# A nanobody against a STAS/SEC14 domain protein from Pontibacter

The surface covered by this nanobody combined a leucine-rich patch on two helices with neighbouring loops bearing polar and charged side chains. It belonged to a STAS/SEC14 domain-containing protein from Pontibacter. All structures and binding outcomes described here were computed, and none was measured.

Target sequence: MYSTEKDTTQEQTGTLVAQNQCYKILYAPHQNRLYLSIHGFWKNKNAVPEYLPDLKRALLLVKPDFTLLLDTRTMITHPQAVMSLHVEAQTLLREAGMKKAACVDPADRIATLQLEDTFSQSRFSSRHFTSYAEAEAWLNE

Starting nanobody, numbered sequentially along its chain: QLQLVESGGGLVQAGGSMRLSCAASRNENFVIDGWHRQAPGKQRELVAKILMRVILYADSVKGRFTISRDNTKNTVYLQMNSLKVEDTAVYYCAALARGSTDSYWGQGTQVTVSS

Backbone model:
């Protein structure tokens, strides 16, 4: 049995799974961590037809006990139909065995309340931050 | 220390079935998360992945292969039905130690599908 030799460079990059104007999904293999950012306004489910498929593709890369950094700082309110999509995504991540999640809250207060409601519906457990750096530091503990 | 033991491989005729098993030696600190395979001259590819309640398959095996877990034995199975010659490969299970990002692999088990 081998231990993997550690690469200590600070310029490590992950695998970019998806990126568009609505979201970005990146997997960092050294940390076994998904980075998911949600941006702006999603008009309806058809604005993001590949969201759940892209998230499933990201799950092909993760290992057990993966962590999540959910960056929603630039998310604003979404229509109710889109909020059900967030509930589905959160449920998928929880059922896949996500170990812990840090959420960097939306700057928009209404979006924050919407998101908290989806976390309740999906039974999604996360710790909330206003700072990306603090969120990431907590995940590294 | 950790031993991942794949078993169940061998020779089978096309159209046949085979069941692979992967067990970790008596260490509760490891989670077996799936099966990969490597055909001669090709890169290792994912076959099936099990993440707690979420199961994912490569497109090439959907509907023919089924991954399952026996939680009481820390054992993961791959049931392979309707086997094709192109399924011929060495099959490896993969595991992650809890608290680690390193992947561990077994020695592999050969599956050969003859026409």
């Amino acid at each position: 049995m081998y231990s993997t030799e550690k690469d200590t460079t600070q310029e490590q990059t992950g695998t970019l799974v998806a990126q568009n104007q609505c979201y970005k999904i990146l997997y960092a293999p050294h940390q076994n961590r998904l980075y998911l950012s949600i941006h702006g306004f999603w008009k309806n489910k058809n604005a993001v037809p590949e969201y759940l498929p892209d998230l499933k593709r990201a799950l092909l890369l993760v290992k057990p006990d993966f962590t999540l950094l959910l960056d929603t700082r630039t998310m604003i309110t979404h229509p109710q139909a889109v909020m059900s999509l967030h509930v589905e995504a959160q449920t998928l991540l929880r059922e896949a065995g996500m170990k812990k999640a840090a959420c960097v809250d939306p700057a928009d207060r209404i979006a924050t309340l919407q998101l908290e409601d989806t976390f309740s519906q999906s039974r999604f457990s996360s710790r909330h931050f206003t700072s990306y750096a603090e969120a990431e530091a907590w995940l590294n503990e | 220390q950790l031993q991942l033991v794949e078993s169940g491989g061998g020779l089978v005729q096309a159209g046949g079935s085979m069941r692979l098993s992967c067990a970790a030696s008596r260490n509760e600190n490891f989670v077996i998360d799936g099966w990969h395979r490597q055909a001669p001259g090709k890169q290792r590819e994912l076959v099936a992945k099990i993440l707690m309640r979420v199961i994912l398959y490569a497109d090439s095996v959907k509907g023919r292969f089924t991954i399952s877990r026996d939680n009481t034995k820390n054992t993961v199975y791959l049931q392979m039905n309707s086997l094709k010659v192109e399924d011929t490969a060495v099959y490896y299970c993969a595991a992650l130690a809890r608290g680690s990002t390193d992947s561990y692999w077994g020695q592999g088990t050969q599956v050969t599908v003859s026409s």

At the start, the binder's CDR2 loop laid Leu51, Val54 and Leu56 on the helical patch. CDR1 met target Pro64, while CDR3 reached target His30 to Asn32 and Lys63 to Asp65. Each step made one or more replacements in the working design, meaning the best variant so far, and was judged against it.

## The helical patch and its bordering loops

Step 1 changed Leu56 to Phe, Leu96 to Ile and Arg98 to Pro. What this did to predicted binding was weaken it greatly. Binder Leu56 had rested on target Leu59 and Leu60, Leu96 had covered target Lys63 and Pro64, and Arg98 had formed a salt bridge with target Asp65. Proline cannot supply that charge and restricts the backbone, but the variant had no reliable pose and no replacement could be blamed alone.

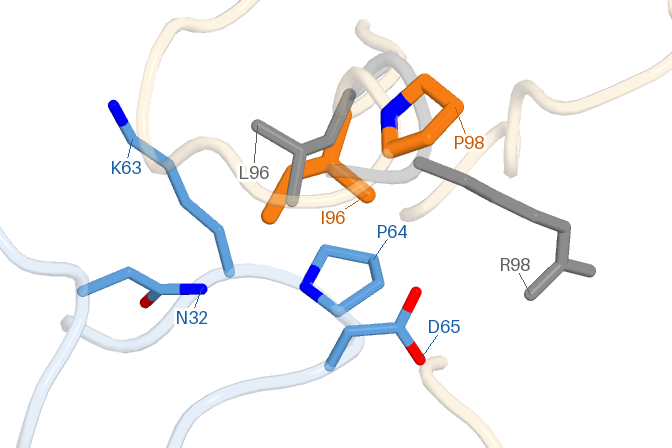
Leu96 to Ile and Arg98 to Pro are overlaid on the earlier pose, with old side chains gray, new ones orange, and target Asn32, Lys63, Pro64 and Asp65 blue. Here and below, any dashes link polar atoms that lie close in one sampled model; some don't hold up in repeat predictions, and the text doesn't count them.

In step 2, introducing Leu51 to Tyr sharply lowered the binder's predicted affinity. The leucine had nestled among target Leu59, Val62 and Ala96, whereas the tyrosine variant could not be placed with confidence. This small nonpolar site probably had little room for a rigid ring and its hydroxyl.

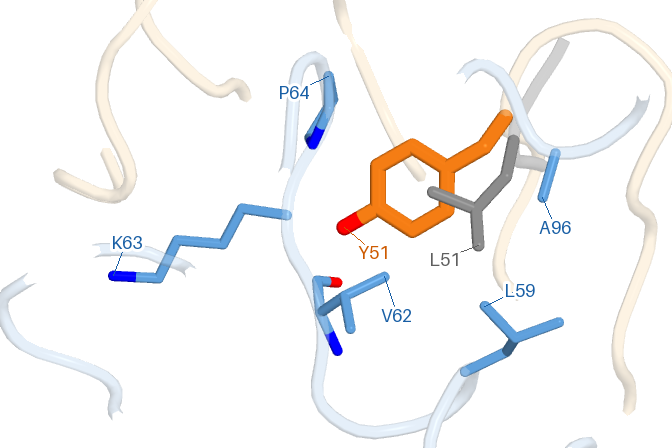
Leu51 to Tyr is overlaid on the earlier pose near target Leu59, Val62 and Ala96.

Step 3 combined Leu51 to Phe, Thr101 to Asn and Ser103 to Thr. Relative to the working design, these seemed to strongly disfavor the modelled complex. In CDR3, Thr101 had hydrogen-bonded to the backbone of target His30, and Ser103 to target Lys63. No dependable pose remained. A ring at position 51 was again a plausible cause, though disturbing those polar contacts could also have mattered.

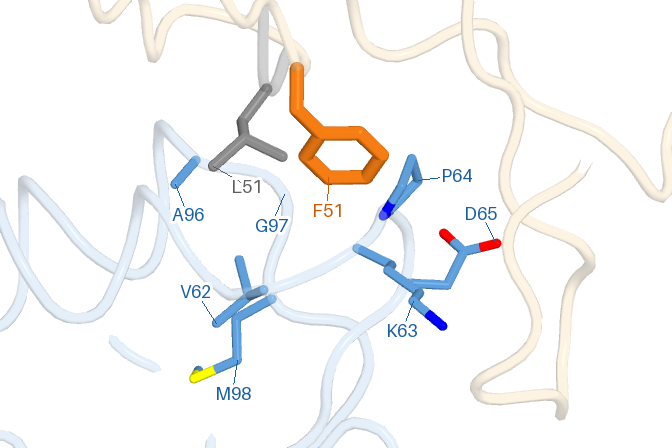
Leu51 to Phe is overlaid on the earlier pose near target Val62, Pro64 and Ala96.

Step 4 changed Leu96 to Gly in CDR3. I'd call this a predicted winner for binding, and it became the working design. The leucine had lain against target Lys63 and Pro64, while glycine only grazed Pro64. Elsewhere, binder Leu56 gained contact with target Lys56 and binder Arg98 settled against target Asp65, although binder Asp33 left Pro64. Removing bulk may have let the neighbouring loops seat more comfortably.

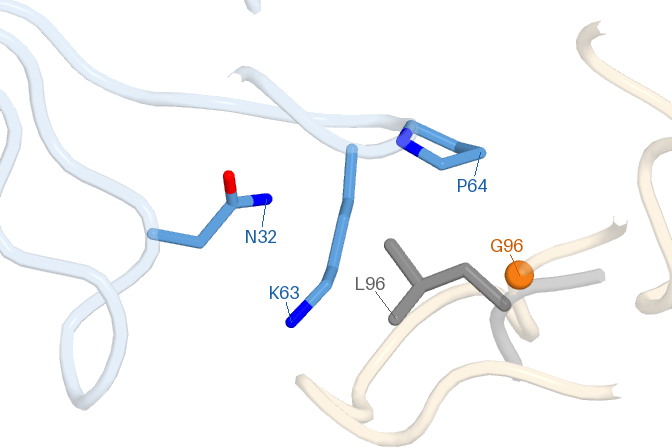
Leu96 to Gly is shown with target Asn32, Lys63 and Pro64.

## CDR2 on the helices, with CDR3 alongside

For Leu56 to Gly in step 5, predicted binding was lower. This CDR2 leucine had spanned target Lys56, Leu59 and Leu60, but glycine hardly reached Leu60. Binder Leu51 also lost target Leu59, though binder Asp33 regained target Pro64. The side chain apparently provided useful nonpolar cover for the helix, and leucine stayed.

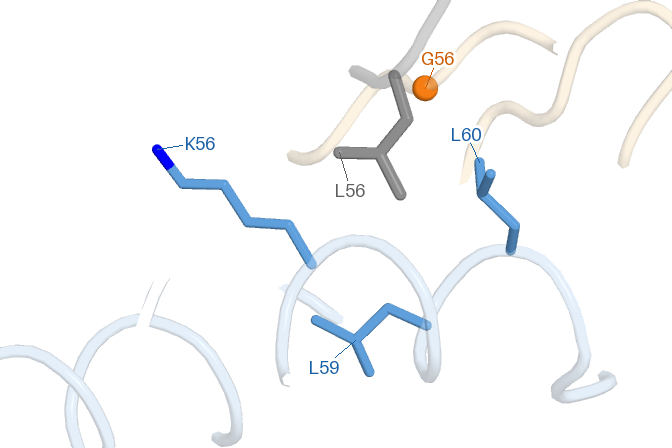
Leu56 to Gly is shown with target Lys56, Leu59 and Leu60.

Step 6 paired Arg53 to Lys with Leu56 to Phe. Taken together, they appeared about binding-neutral in the prediction and were not kept. Lys53 preserved the backbone hydrogen bond and packing with target Glu95, without arginine's close approach to the like charge of target Arg94. Phe56 covered the same three residues as leucine, suggesting room for a ring there. Meanwhile, binder Leu46 lost target Leu60, and binder Thr101 lost target Asn32.

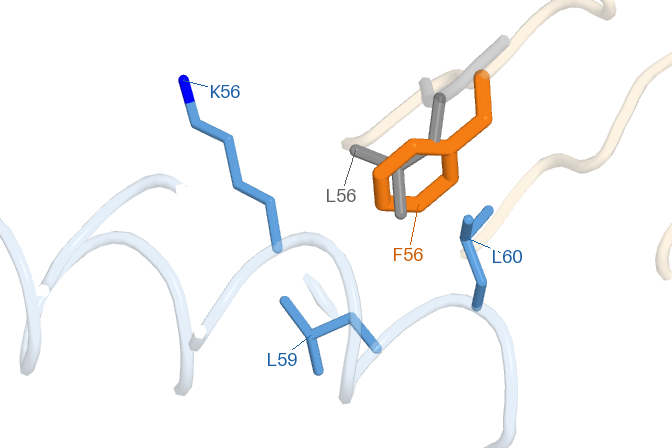
Leu56 to Phe is shown with target Lys56, Leu59 and Leu60.

Step 7 changed Leu51 to Trp and Thr101 to Gln, and the effect on computed binding was to weaken it severely. Leu51 had occupied its nonpolar site and Thr101 had leaned on target Asn32, but the variant had no trustworthy pose. Crowding by tryptophan would fit the tyrosine result, although its effect was not separated from that of glutamine.

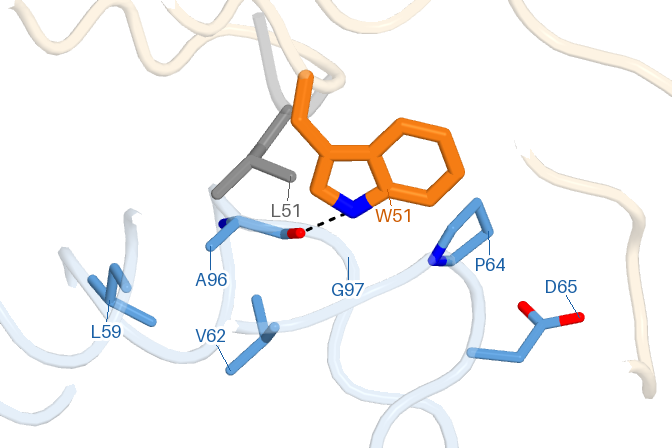
Leu51 to Trp is shown with target Leu59, Val62, Pro64 and Ala96.

Introducing Val54 to Arg in step 8 greatly lowered the expected affinity. Valine had fitted against target Leu92, Glu95 and Ala96, and no convincing complex emerged with arginine. Despite the nearby glutamate, a long charged side chain probably suited this compact, largely nonpolar spot poorly.

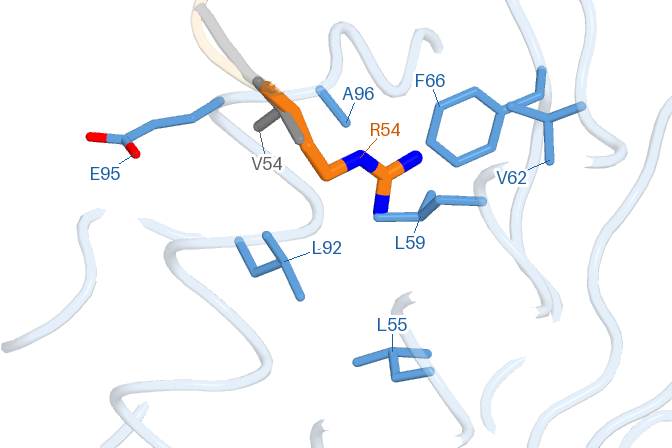
Val54 to Arg is overlaid on the earlier pose near target Leu92, Glu95 and Ala96.

Step 9 changed Leu51 to Glu and Ser103 to Asp. Compared with the working design, the pair was predicted to disfavor complex formation heavily. Ser103 had by then only brushed target Lys63, whereas Leu51 had three nonpolar partners. The cost of burying a charge among them was a likely explanation, but the replacements came together and the new contacts were uncertain.

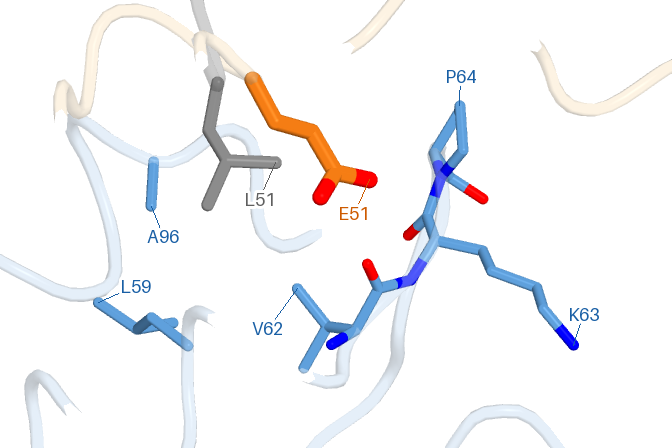
Leu51 to Glu is overlaid on the earlier pose near target Leu59, Val62 and Ala96.

Step 10 combined Leu51 to Tyr with Val54 to Asn, which I'd call a loser for predicted binding by a wide margin. Both original side chains had touched target Ala96, and the variant found no secure placement. Tyrosine had already been very damaging alone, so this revealed little about asparagine.

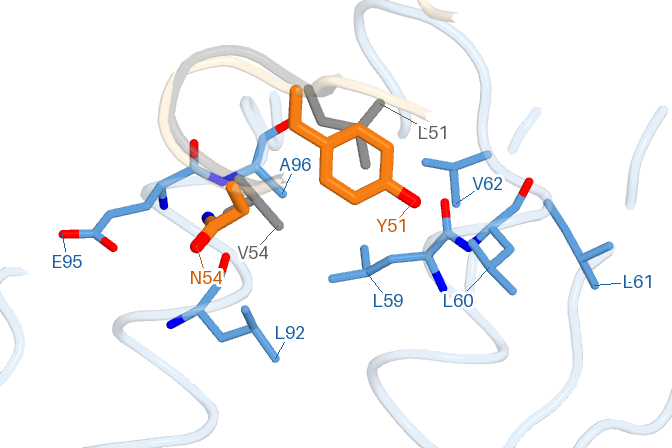
Leu51 to Tyr and Val54 to Asn are overlaid on the earlier pose near target Leu59, Val62, Leu92 and Ala96.

## Around target Pro64

For Gly96 to Arg in step 11, modelled binding was lower. Where glycine had scarcely touched the target, arginine lay against Asn32, Lys63 and Pro64 and hydrogen-bonded to the Pro64 backbone. Binder Asp33 also regained Pro64. However, binder Arg98 lost its packing against target Asp65, as did binder Thr101 against target Asn32. The added contacts may have come at the expense of the fit of the rest of CDR3.

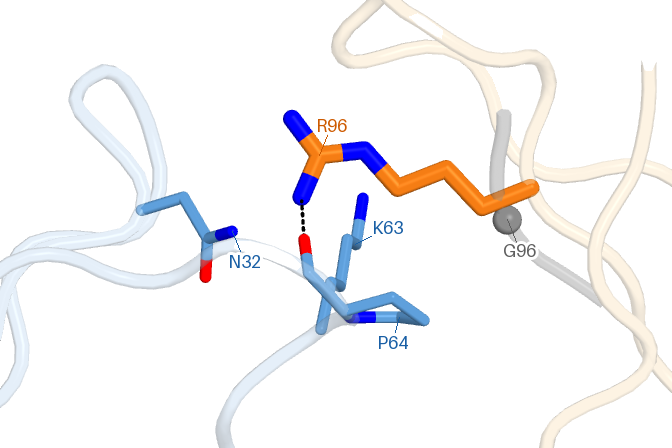
Gly96 to Arg is shown with target Asn32, Lys63 and Pro64.

Taken on its own, Val31 to Leu in step 12 appeared to disfavor binding in the model. Both side chains rested on target Pro64 from CDR1, so the contacts did not explain the difference. Valine was retained.

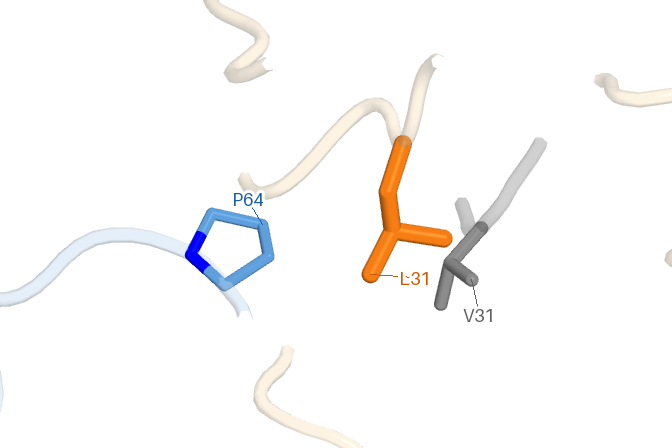
Val31 to Leu is shown with target Pro64.

## Across the CDR loops

Step 13 changed Met52 to Gly and Thr101 to Gly. What the pair did to predicted binding was strengthen it, and both entered the working design. In CDR2, Met52 had contacted target Gly97, whereas Gly52 only skimmed target Glu95 and Ala96. In CDR3, packing against target Asn32 gave way to faint contacts with target Pro29, Asn32 and Lys63. The pose shifted, bringing binder Lys49 near the like charge of target Lys63. These contacts offered no clear reason for the gain, which may have come from the overall repositioning.

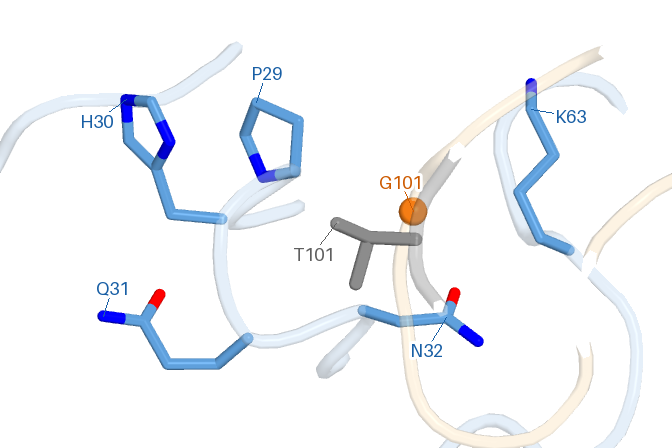
Thr101 to Gly is shown with target Pro29, Asn32 and Lys63.

In step 14, introducing Lys49 to Glu, Val54 to His and Arg98 to Lys lowered predicted affinity drastically. Lys49 in CDR2 had hydrogen-bonded to the backbone of target Leu60 and Val62, a donor role that glutamate cannot fill. Histidine put a polar ring at the valine's site, and lysine might have altered the salt bridge to target Asp65. With no credible pose, any of the three could have contributed.

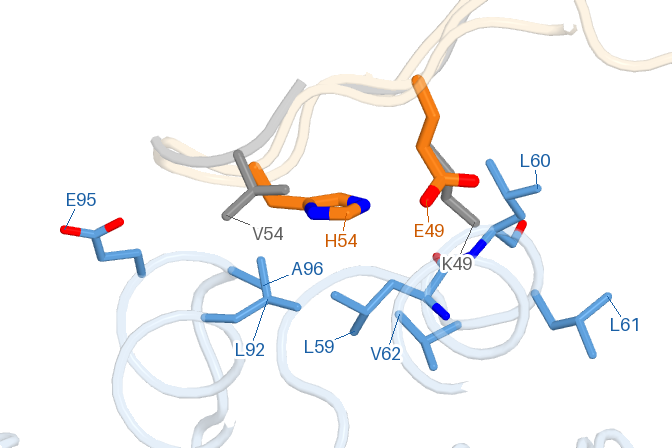
Lys49 to Glu and Val54 to His are overlaid on the earlier pose near target Leu60, Val62, Leu92 and Glu95.

Step 15 changed Val31 to Trp, Val54 to Ala and Ser100 to Phe. Relative to the working design, the set seemed to disfavor the computed complex strongly. Val31 had met target Pro64, Val54 had sat on the helix bearing target Leu92, and Ser100 had lightly touched target Asn32 and Lys63. The variant's placement was unresolved, leaving both added bulk and lost valine packing as possible causes.

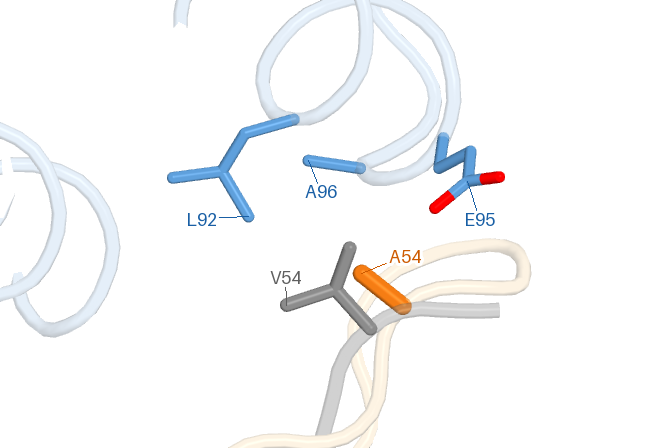
Val54 to Ala is shown with target Leu92, Glu95 and Ala96.

Step 16 combined Arg53 to Lys, Gly101 to Thr and Ser103 to Tyr. I'd call the trio a winner for predicted binding, and it was carried forward. Lys53 kept the contacts with target Glu95 without crowding the charge of target Arg94. The restored Thr101 replaced glycine's faint contacts with packing against target Gln31 and Asn32. Tyr103 lay against target Lys63, which serine had only grazed, and its backbone hydrogen-bonded to that of target Asp7.

Binder Gly99 also gained a backbone hydrogen bond to target Asp65, while binder Arg98 lost packing there but kept its salt bridge. Binder Lys49 no longer sat close to target Lys63. Broader contact and less charge repulsion plausibly helped, but no single replacement could take the credit.

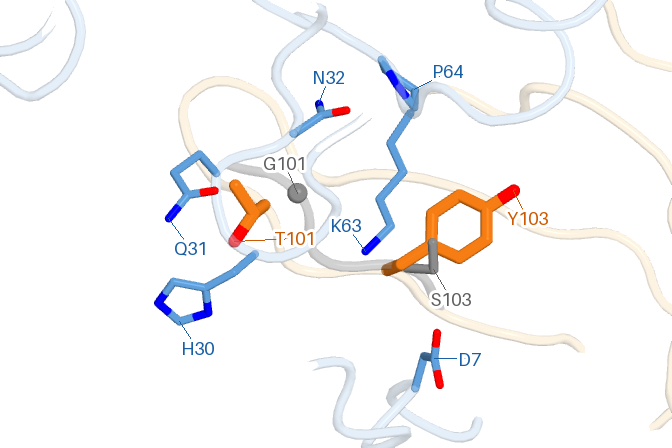
Gly101 to Thr and Ser103 to Tyr are shown near target Asp7, Gln31, Asn32 and Lys63, with the old binder laid onto the new pose.

## The whole interface

The design from step 16 was the best overall, with predicted binding far better than at the start. It differed by Met52 to Gly, Arg53 to Lys, Leu96 to Gly and Ser103 to Tyr. Its confidently modelled interface included the target's N-terminal segment, where binder Asp102 formed a salt bridge with target Lys6 and binder Trp105 made a backbone hydrogen bond with target Glu5.

Final sequence: QLQLVESGGGLVQAGGSMRLSCAASRNENFVIDGWHRQAPGKQRELVAKILGKVILYADSVKGRFTISRDNTKNTVYLQMNSLKVEDTAVYYCAAGARGSTDYYWGQGTQVTVSS

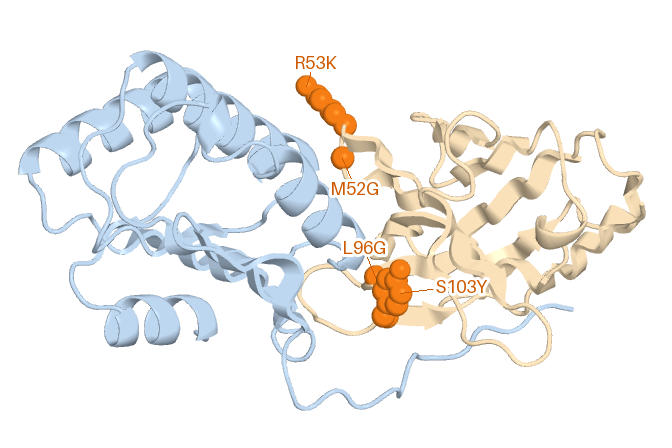
The whole final complex is shown with the target pale blue, the binder pale orange and the side chains that differ from the start as orange spheres.

The predictions favored compact nonpolar side chains at binder positions 51 and 54, and leucine or perhaps phenylalanine at 56, to cover the target's helices. Around this core, the best design kept Val31 on target Pro64, Lys49 as a donor to the target backbone, and Arg98 opposite target Asp65. Glycine was preferred at 96, while Gly52, Lys53 and Tyr103 were supported only in combinations.

The clearest things to avoid were tyrosine at 51, arginine at 54 or 96, glycine at 56 and leucine at 31. Other rings or an acid at 51, and replacements of Lys49 or Arg98, were suspect but never tested alone. Overall, the predictions favored a closely fitted hydrophobic CDR2 beside a CDR3 with little bulk at position 96 and polar partners for the target's loops.